# Side-chain swaps in a nanobody against diphthamide biosynthesis protein 3

The target was diphthamide biosynthesis protein 3 from leotiomyceta.

Target sequence: MADNIYDEIEIEDMTWDATLQLYHYPCPCGDRFEISIDDLREQETDIAVCPSCSLQIRVIYEVDDLPKPEGQAAEKQGLSQTQPQDQQQPVAAVA

Starting nanobody (both chains numbered sequentially): QVQLQESGGGLVQAGGSLRLSCAASGSISNILIEGWYRQAPGKQRELVAAISKSGRPVYANSVKGRFTISRDNAANTVYLQMNSLKPEDTAVYYCNVWLLISPEYEAQYWGQGTQVTVSS

The two are predicted to dock like this:
């Protein structure tokens, strides 16, 4: 069977995107494999997928080693900082 | 700050063989993936072969069984052995490498390309 697992990648070799809360890794097709930290924390999957092709990688990690949700919660204590959920925002920035 | 130098291209008759080399120099650190891509006139650049961090290869269907990618980590060099060449393999072949520069930044580098021409 040609399963699409291209490689098993240590999470330390993936690139962390703090804005999107996900890890990337380059794909031979020119795109990137992606997996969210929430999926890793919940052990929902250890497979990062490429949105442009069928290749996949297995992420090698230990749950206890992942950044704790509030260990860096100091950086996220300002929840919804980008959501101007106020009616006070008439014509401000676009959308 | 990383330079890739391809070599080994040229003119060969159908059925022949060539071996491409891609030597990397400069600030070489955590290599994530290395590969060979090709572009024929009027076509999009396409993956030919890539080799993963652990050394596992992947190949385009059109070259499976004929091409072999390999890596010499001591020399920072990746090879593409091309056997049973066909006229449709004619293209400019580019070497590509991805490096992890920091935990939040990865960088991609391309070579200048080397011409492979397969005559019938």

All structures and effects here came from a prediction model, and real binding may differ.

## 1. Leucine 32 to isoleucine

The nanobody's Leu32, in CDR1, rested against target Tyr25 and Pro26 and made a backbone hydrogen bond to Tyr25. Taken on its own, isoleucine was predicted to disfavor binding strongly, so the starting design remained the parent sequence. The model could not place this mutant reliably, leaving no contacts to explain the drop.

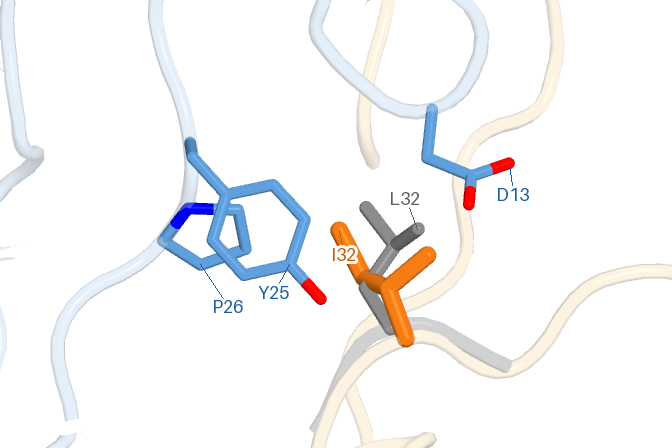
Leucine 32 (gray) to isoleucine (orange), overlaid on the parent's pose, with target Asp13, Tyr25 and Pro26 (blue). In every panel, a dashed line is a polar contact in that particular model; a bond that most other predictions lack is treated as absent in the text.

## 2. Leucine 32 to tyrosine

The same leucine, beside target Tyr25 and Pro26, was swapped for tyrosine. Afterward, predicted affinity was far lower, and leucine stayed. Again no trustworthy pose emerged, though the ring may have been too bulky.

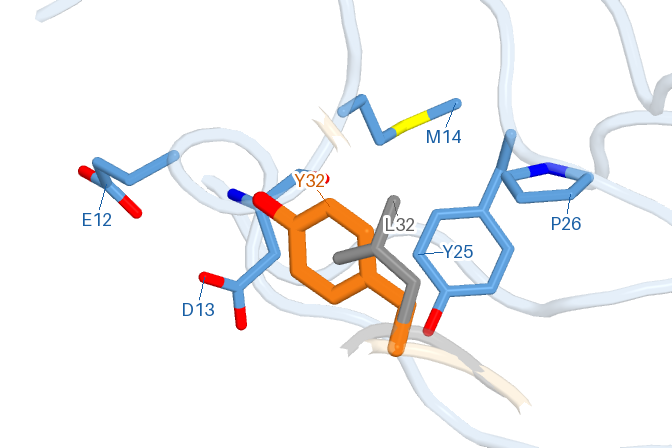
Leucine 32 to tyrosine, overlaid on the parent's pose, near target Asp13, Tyr25 and Pro26.

## 3. Asparagine 30 to lysine

Asn30 in CDR1 hydrogen-bonded to target Asp13. Carrying lysine, the nanobody was expected to attach about as firmly, and the swap was not kept. Lysine formed a salt bridge with Asp13, perhaps just trading one polar contact for another.

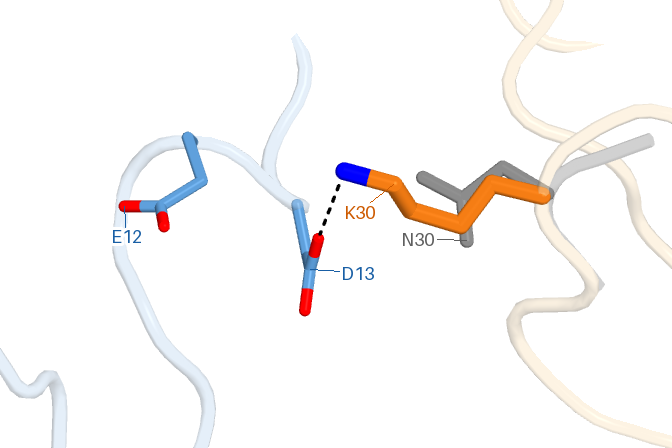
Asparagine 30 to lysine, with target Glu12 and Asp13.

## 4. Valine 58 to tyrosine

Val58 in CDR2 lay against target Tyr6 and Pro28. The tyrosine mutant showed essentially no change in computed affinity and was set aside. Its ring also reached target Leu55, but the nanobody's Ser54 lost a backbone hydrogen bond to target Asp7, possibly offsetting that.

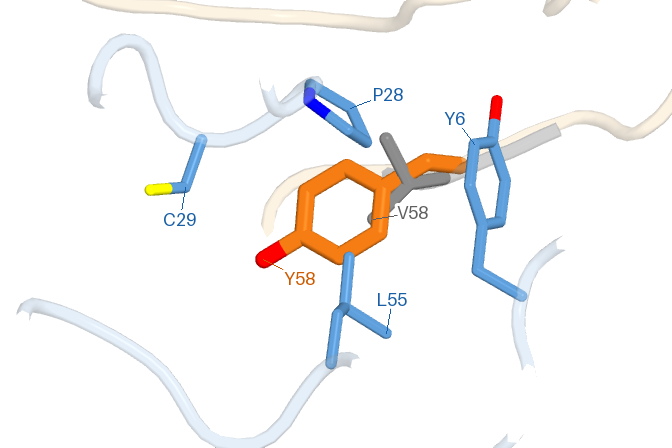
Valine 58 to tyrosine, with the parent overlaid on the new pose, near target Tyr6, Pro28 and Leu55.

## 5. Proline 103 to leucine

Pro103 in CDR3 shared a backbone-to-backbone hydrogen bond with target Trp16. Leucine here weakened predicted binding and was dropped. That bond survived, but the nanobody's Lys53 stopped packing against target Asp13. Proline's rigidity may have helped hold the loop in shape.

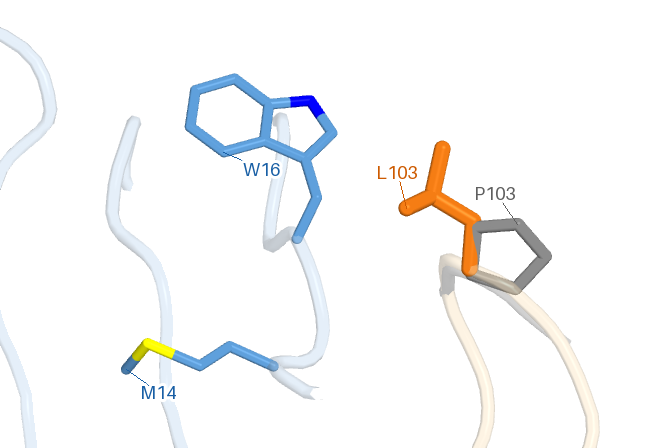
Proline 103 to leucine, with target Met14 and Trp16.

## 6. Arginine 56 to tyrosine

Arg56 in CDR2 only grazed target Tyr6. Swapping it for tyrosine came out roughly neutral in the model, so arginine stayed. The ring also just brushed Tyr6, apparently finding little to grip.

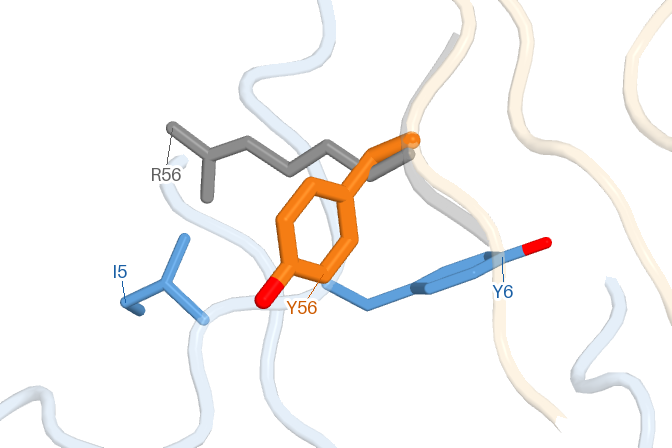
Arginine 56 to tyrosine, with the parent overlaid on the new pose, near target Ile5 and Tyr6.

## 7. Serine 52 to alanine

Ser52 in CDR2 nestled against target Tyr6 and Asp7, hydrogen-bonding to Tyr6 through the backbone and to Asp7 through its hydroxyl. By itself, alanine appeared neutral for predicted binding and was not adopted. Of those contacts, only the hydroxyl's bond disappeared, suggesting it was dispensable.

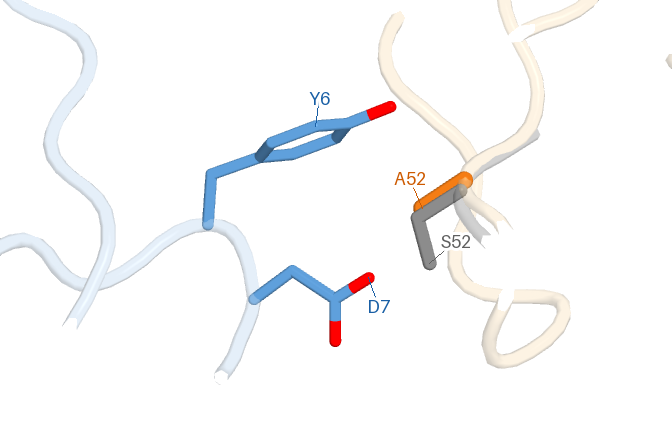
Serine 52 to alanine, with target Tyr6 and Asp7.

## 8. Leucine 32 to phenylalanine

The nanobody's Leu32 still sat against target Tyr25 and Pro26. After a swap to phenylalanine, modelled affinity was much lower, and the parent stood. No dependable pose was found. Since this ring lacks a hydroxyl, tyrosine's polar tip was probably not its main problem.

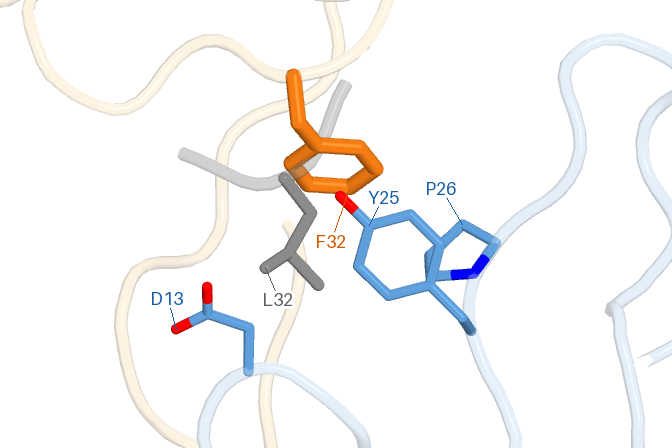
Leucine 32 to phenylalanine, with target Asp13, Tyr25 and Pro26.

## 9. Glutamate 106 to serine

Glu106 in CDR3 hydrogen-bonded to target Thr15, leaned on Pro26 and formed a salt bridge with the target's Arg32. With serine, the nanobody was predicted to attach more firmly, and this became the parent sequence. Serine kept only the Thr15 bond, while the nanobody's Leu32 gained contact with target Asp13. A small, neutral side chain may have suited this acidic target better, even without the salt bridge.

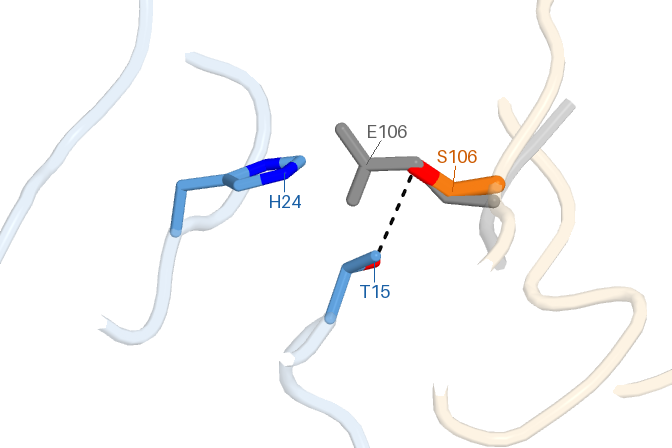
Glutamate 106 to serine, with the parent overlaid on the new pose, near target Thr15 and His24.

## 10. Leucine 100 to methionine

Leu100 in CDR3 touched target Asp13 and Thr15. The methionine mutant showed about the same predicted affinity and was not carried forward. It lay along target Glu12, Asp13 and Met14 instead, apparently an even exchange.

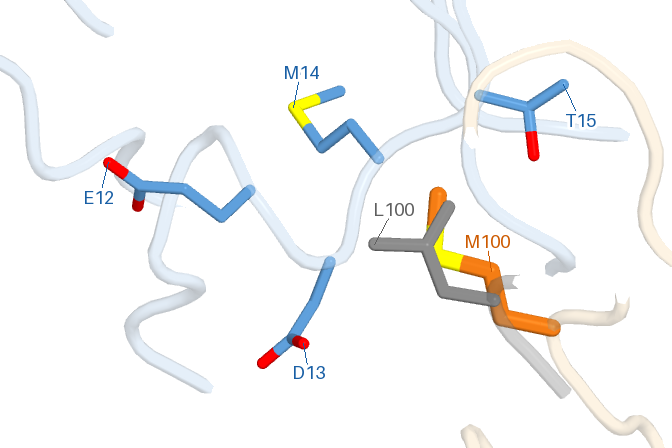
Leucine 100 to methionine, with target Glu12, Asp13, Met14 and Thr15.

## 11. Lysine 53 to tyrosine

Lys53 in CDR2 packed against target Asp13, formed a salt bridge with it and made a backbone hydrogen bond to Asp7. Tyrosine at this position weakened modelled binding, so lysine stayed. The ring found no stable contact, and neighboring Ser54 lost its backbone bond to target Asp7. The positive charge likely helped anchor CDR2 on this acidic patch.

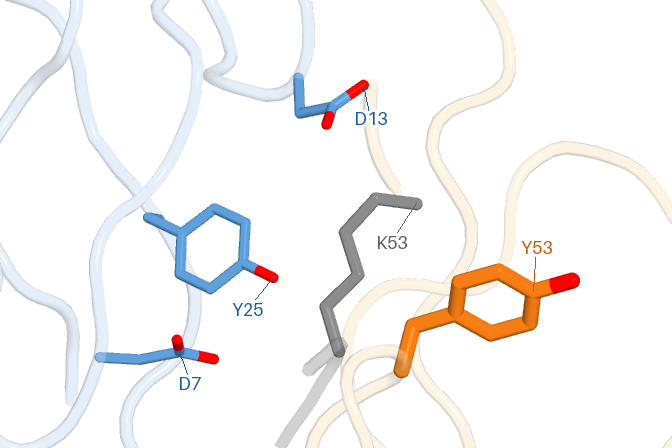
Lysine 53 to tyrosine, with target Asp7, Asp13 and Tyr25.

## 12. Valine 58 to leucine

The nanobody's Val58 still rested on target Tyr6 and Pro28. Leucine was a predicted improvement and joined Ser106 in the parent sequence. It touched the same residues, so the contacts did not explain the gain. It may have filled the space more snugly than either valine or the larger, flat tyrosine.

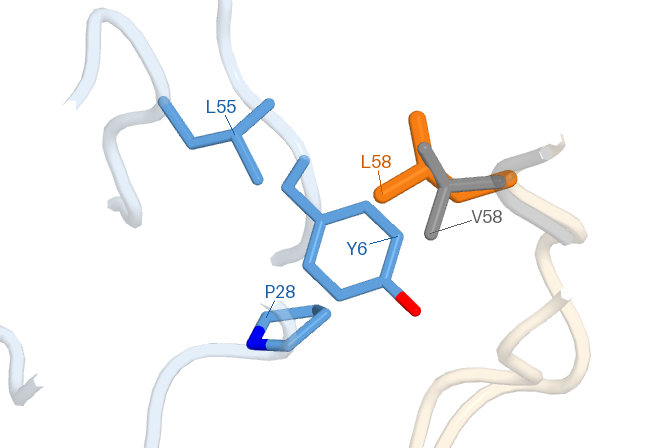
Valine 58 to leucine, with target Tyr6, Pro28 and Leu55.

## 13. Arginine 56 to aspartate

The nanobody's Arg56 now lightly brushed target Ile5, Tyr6 and Asp7. Taken alone, aspartate was computed to disfavor binding and was discarded. It put a negative charge near target Asp7, and the nanobody's Lys53 lost its backbone bond to that residue. Since uncharged tyrosine had been tolerated, repulsion seemed likelier than a need for arginine.

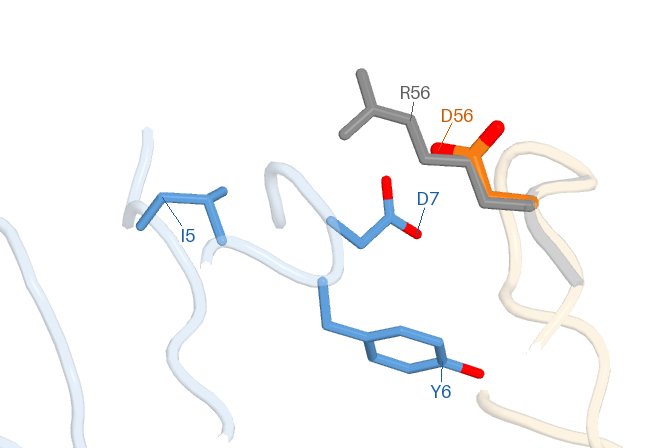
Arginine 56 to aspartate, with target Ile5, Tyr6 and Asp7.

## 14. Isoleucine 33 to leucine

Ile33 in CDR1 contacted target Tyr6, Pro26 and Pro28. After the swap to leucine, predicted affinity was higher, and the mutant became the parent sequence. Leucine left Tyr6 and lay along Pro26, Cys27 and Pro28, while the nanobody's Arg56 gained a backbone hydrogen bond to target Tyr6. Branching farther from the backbone probably matched this proline-rich stretch better.

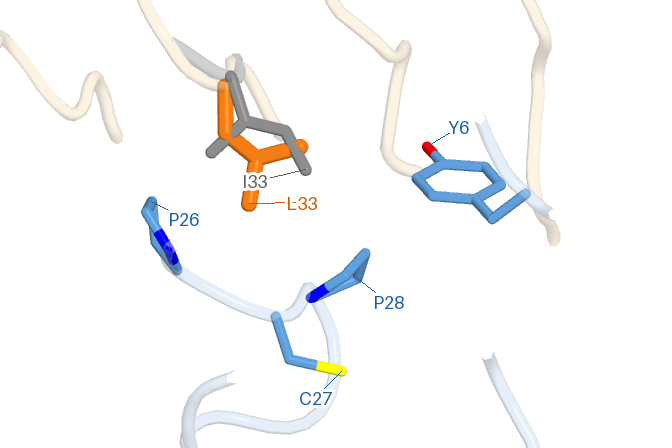
Isoleucine 33 to leucine, with target Tyr6, Pro26, Cys27 and Pro28.

## 15. Glutamate 104 to tyrosine

Glu104 in CDR3 leaned on target Trp16. Carrying tyrosine, the nanobody was expected to hold on about equally well, so the parent was unchanged. The ring also lay against Trp16, while the nanobody's Leu100 lost contact with target Thr15. An aromatic partner for Trp16 seemingly offered no net benefit.

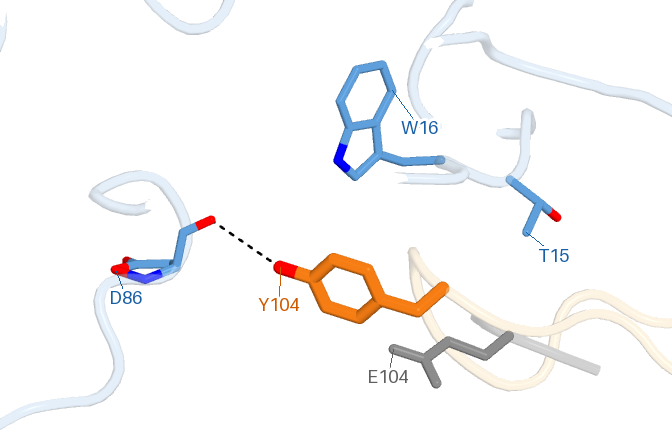
Glutamate 104 to tyrosine, with target Thr15, Trp16 and Asp86.

## 16. Leucine 33 to valine

The nanobody's Leu33 spanned target Pro26, Cys27 and Pro28. The valine mutant showed a loss in predicted affinity and was not kept. Valine touched Tyr25 and Pro26 instead, and the nanobody's Arg56 lost its backbone bond to target Tyr6. Valine was probably too short to reach Pro28, and it shares isoleucine's branching near the backbone.

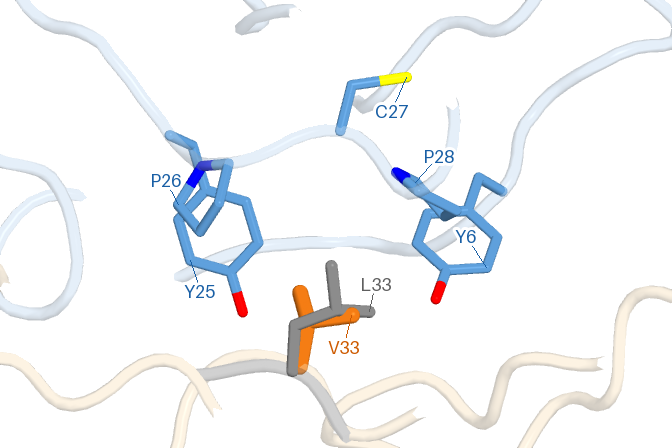
Leucine 33 to valine, with target Tyr6, Tyr25, Pro26, Cys27 and Pro28.

## 17. Leucine 32 to isoleucine in the updated parent

The nanobody's Leu32 now touched target Asp13, Tyr25 and Pro26, with its backbone bond to Tyr25 intact. Isoleucine left predicted binding about as it was and was not adopted. It preserved those contacts, and the nanobody's Lys53 gained a backbone bond to target Tyr25, though some contacts with target Cys27 and Asp7 were lost. The swaps accumulated since the first mutant may have steadied the interface enough to tolerate this once costly change.

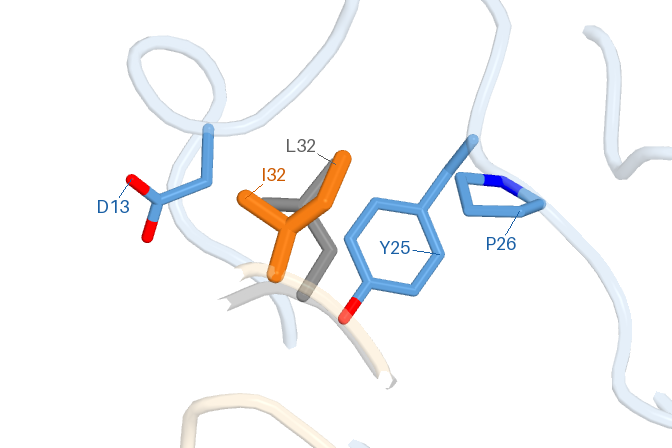
Leucine 32 to isoleucine, with target Asp13, Tyr25 and Pro26.

## The final design and what the target wanted

The best design came from mutant 14 and combined glutamate 106 to serine, valine 58 to leucine and isoleucine 33 to leucine. It was predicted to bind far better than the start, with a confidently modelled interface.

Final nanobody: QVQLQESGGGLVQAGGSLRLSCAASGSISNILLEGWYRQAPGKQRELVAAISKSGRPLYANSVKGRFTISRDNAANTVYLQMNSLKPEDTAVYYCNVWLLISPEYSAQYWGQGTQVTVSS

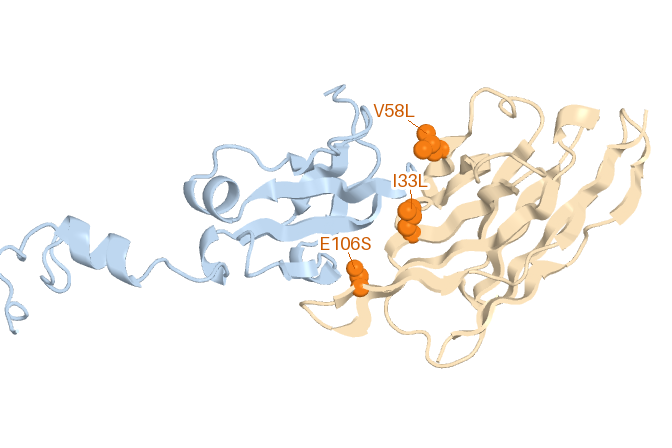
The final complex, with the target pale blue, the nanobody pale orange and the changed side chains as orange spheres.

The predictions favored leucines at nanobody positions 32, 33 and 58, covering the target's Tyr25 to Pro28 stretch and Tyr6. The nanobody's Tyr37, Leu47, Ala50 and Trp98 also contacted the target's prolines but were never varied.

Around that nonpolar center, the model favored Lys53 paired with target Asp13, a small neutral Ser106 bonding to target Thr15, and Pro103 beside target Trp16. Nanobody positions 30, 52, 100 and 104 tolerated the alternatives tried.

The predictions argued against aromatic rings at nanobody positions 32 and 53, valine or isoleucine at 33, and a negative charge at 56 near target Asp7. Isoleucine at 32 was tolerated only in the improved parent, and even there brought no predicted gain.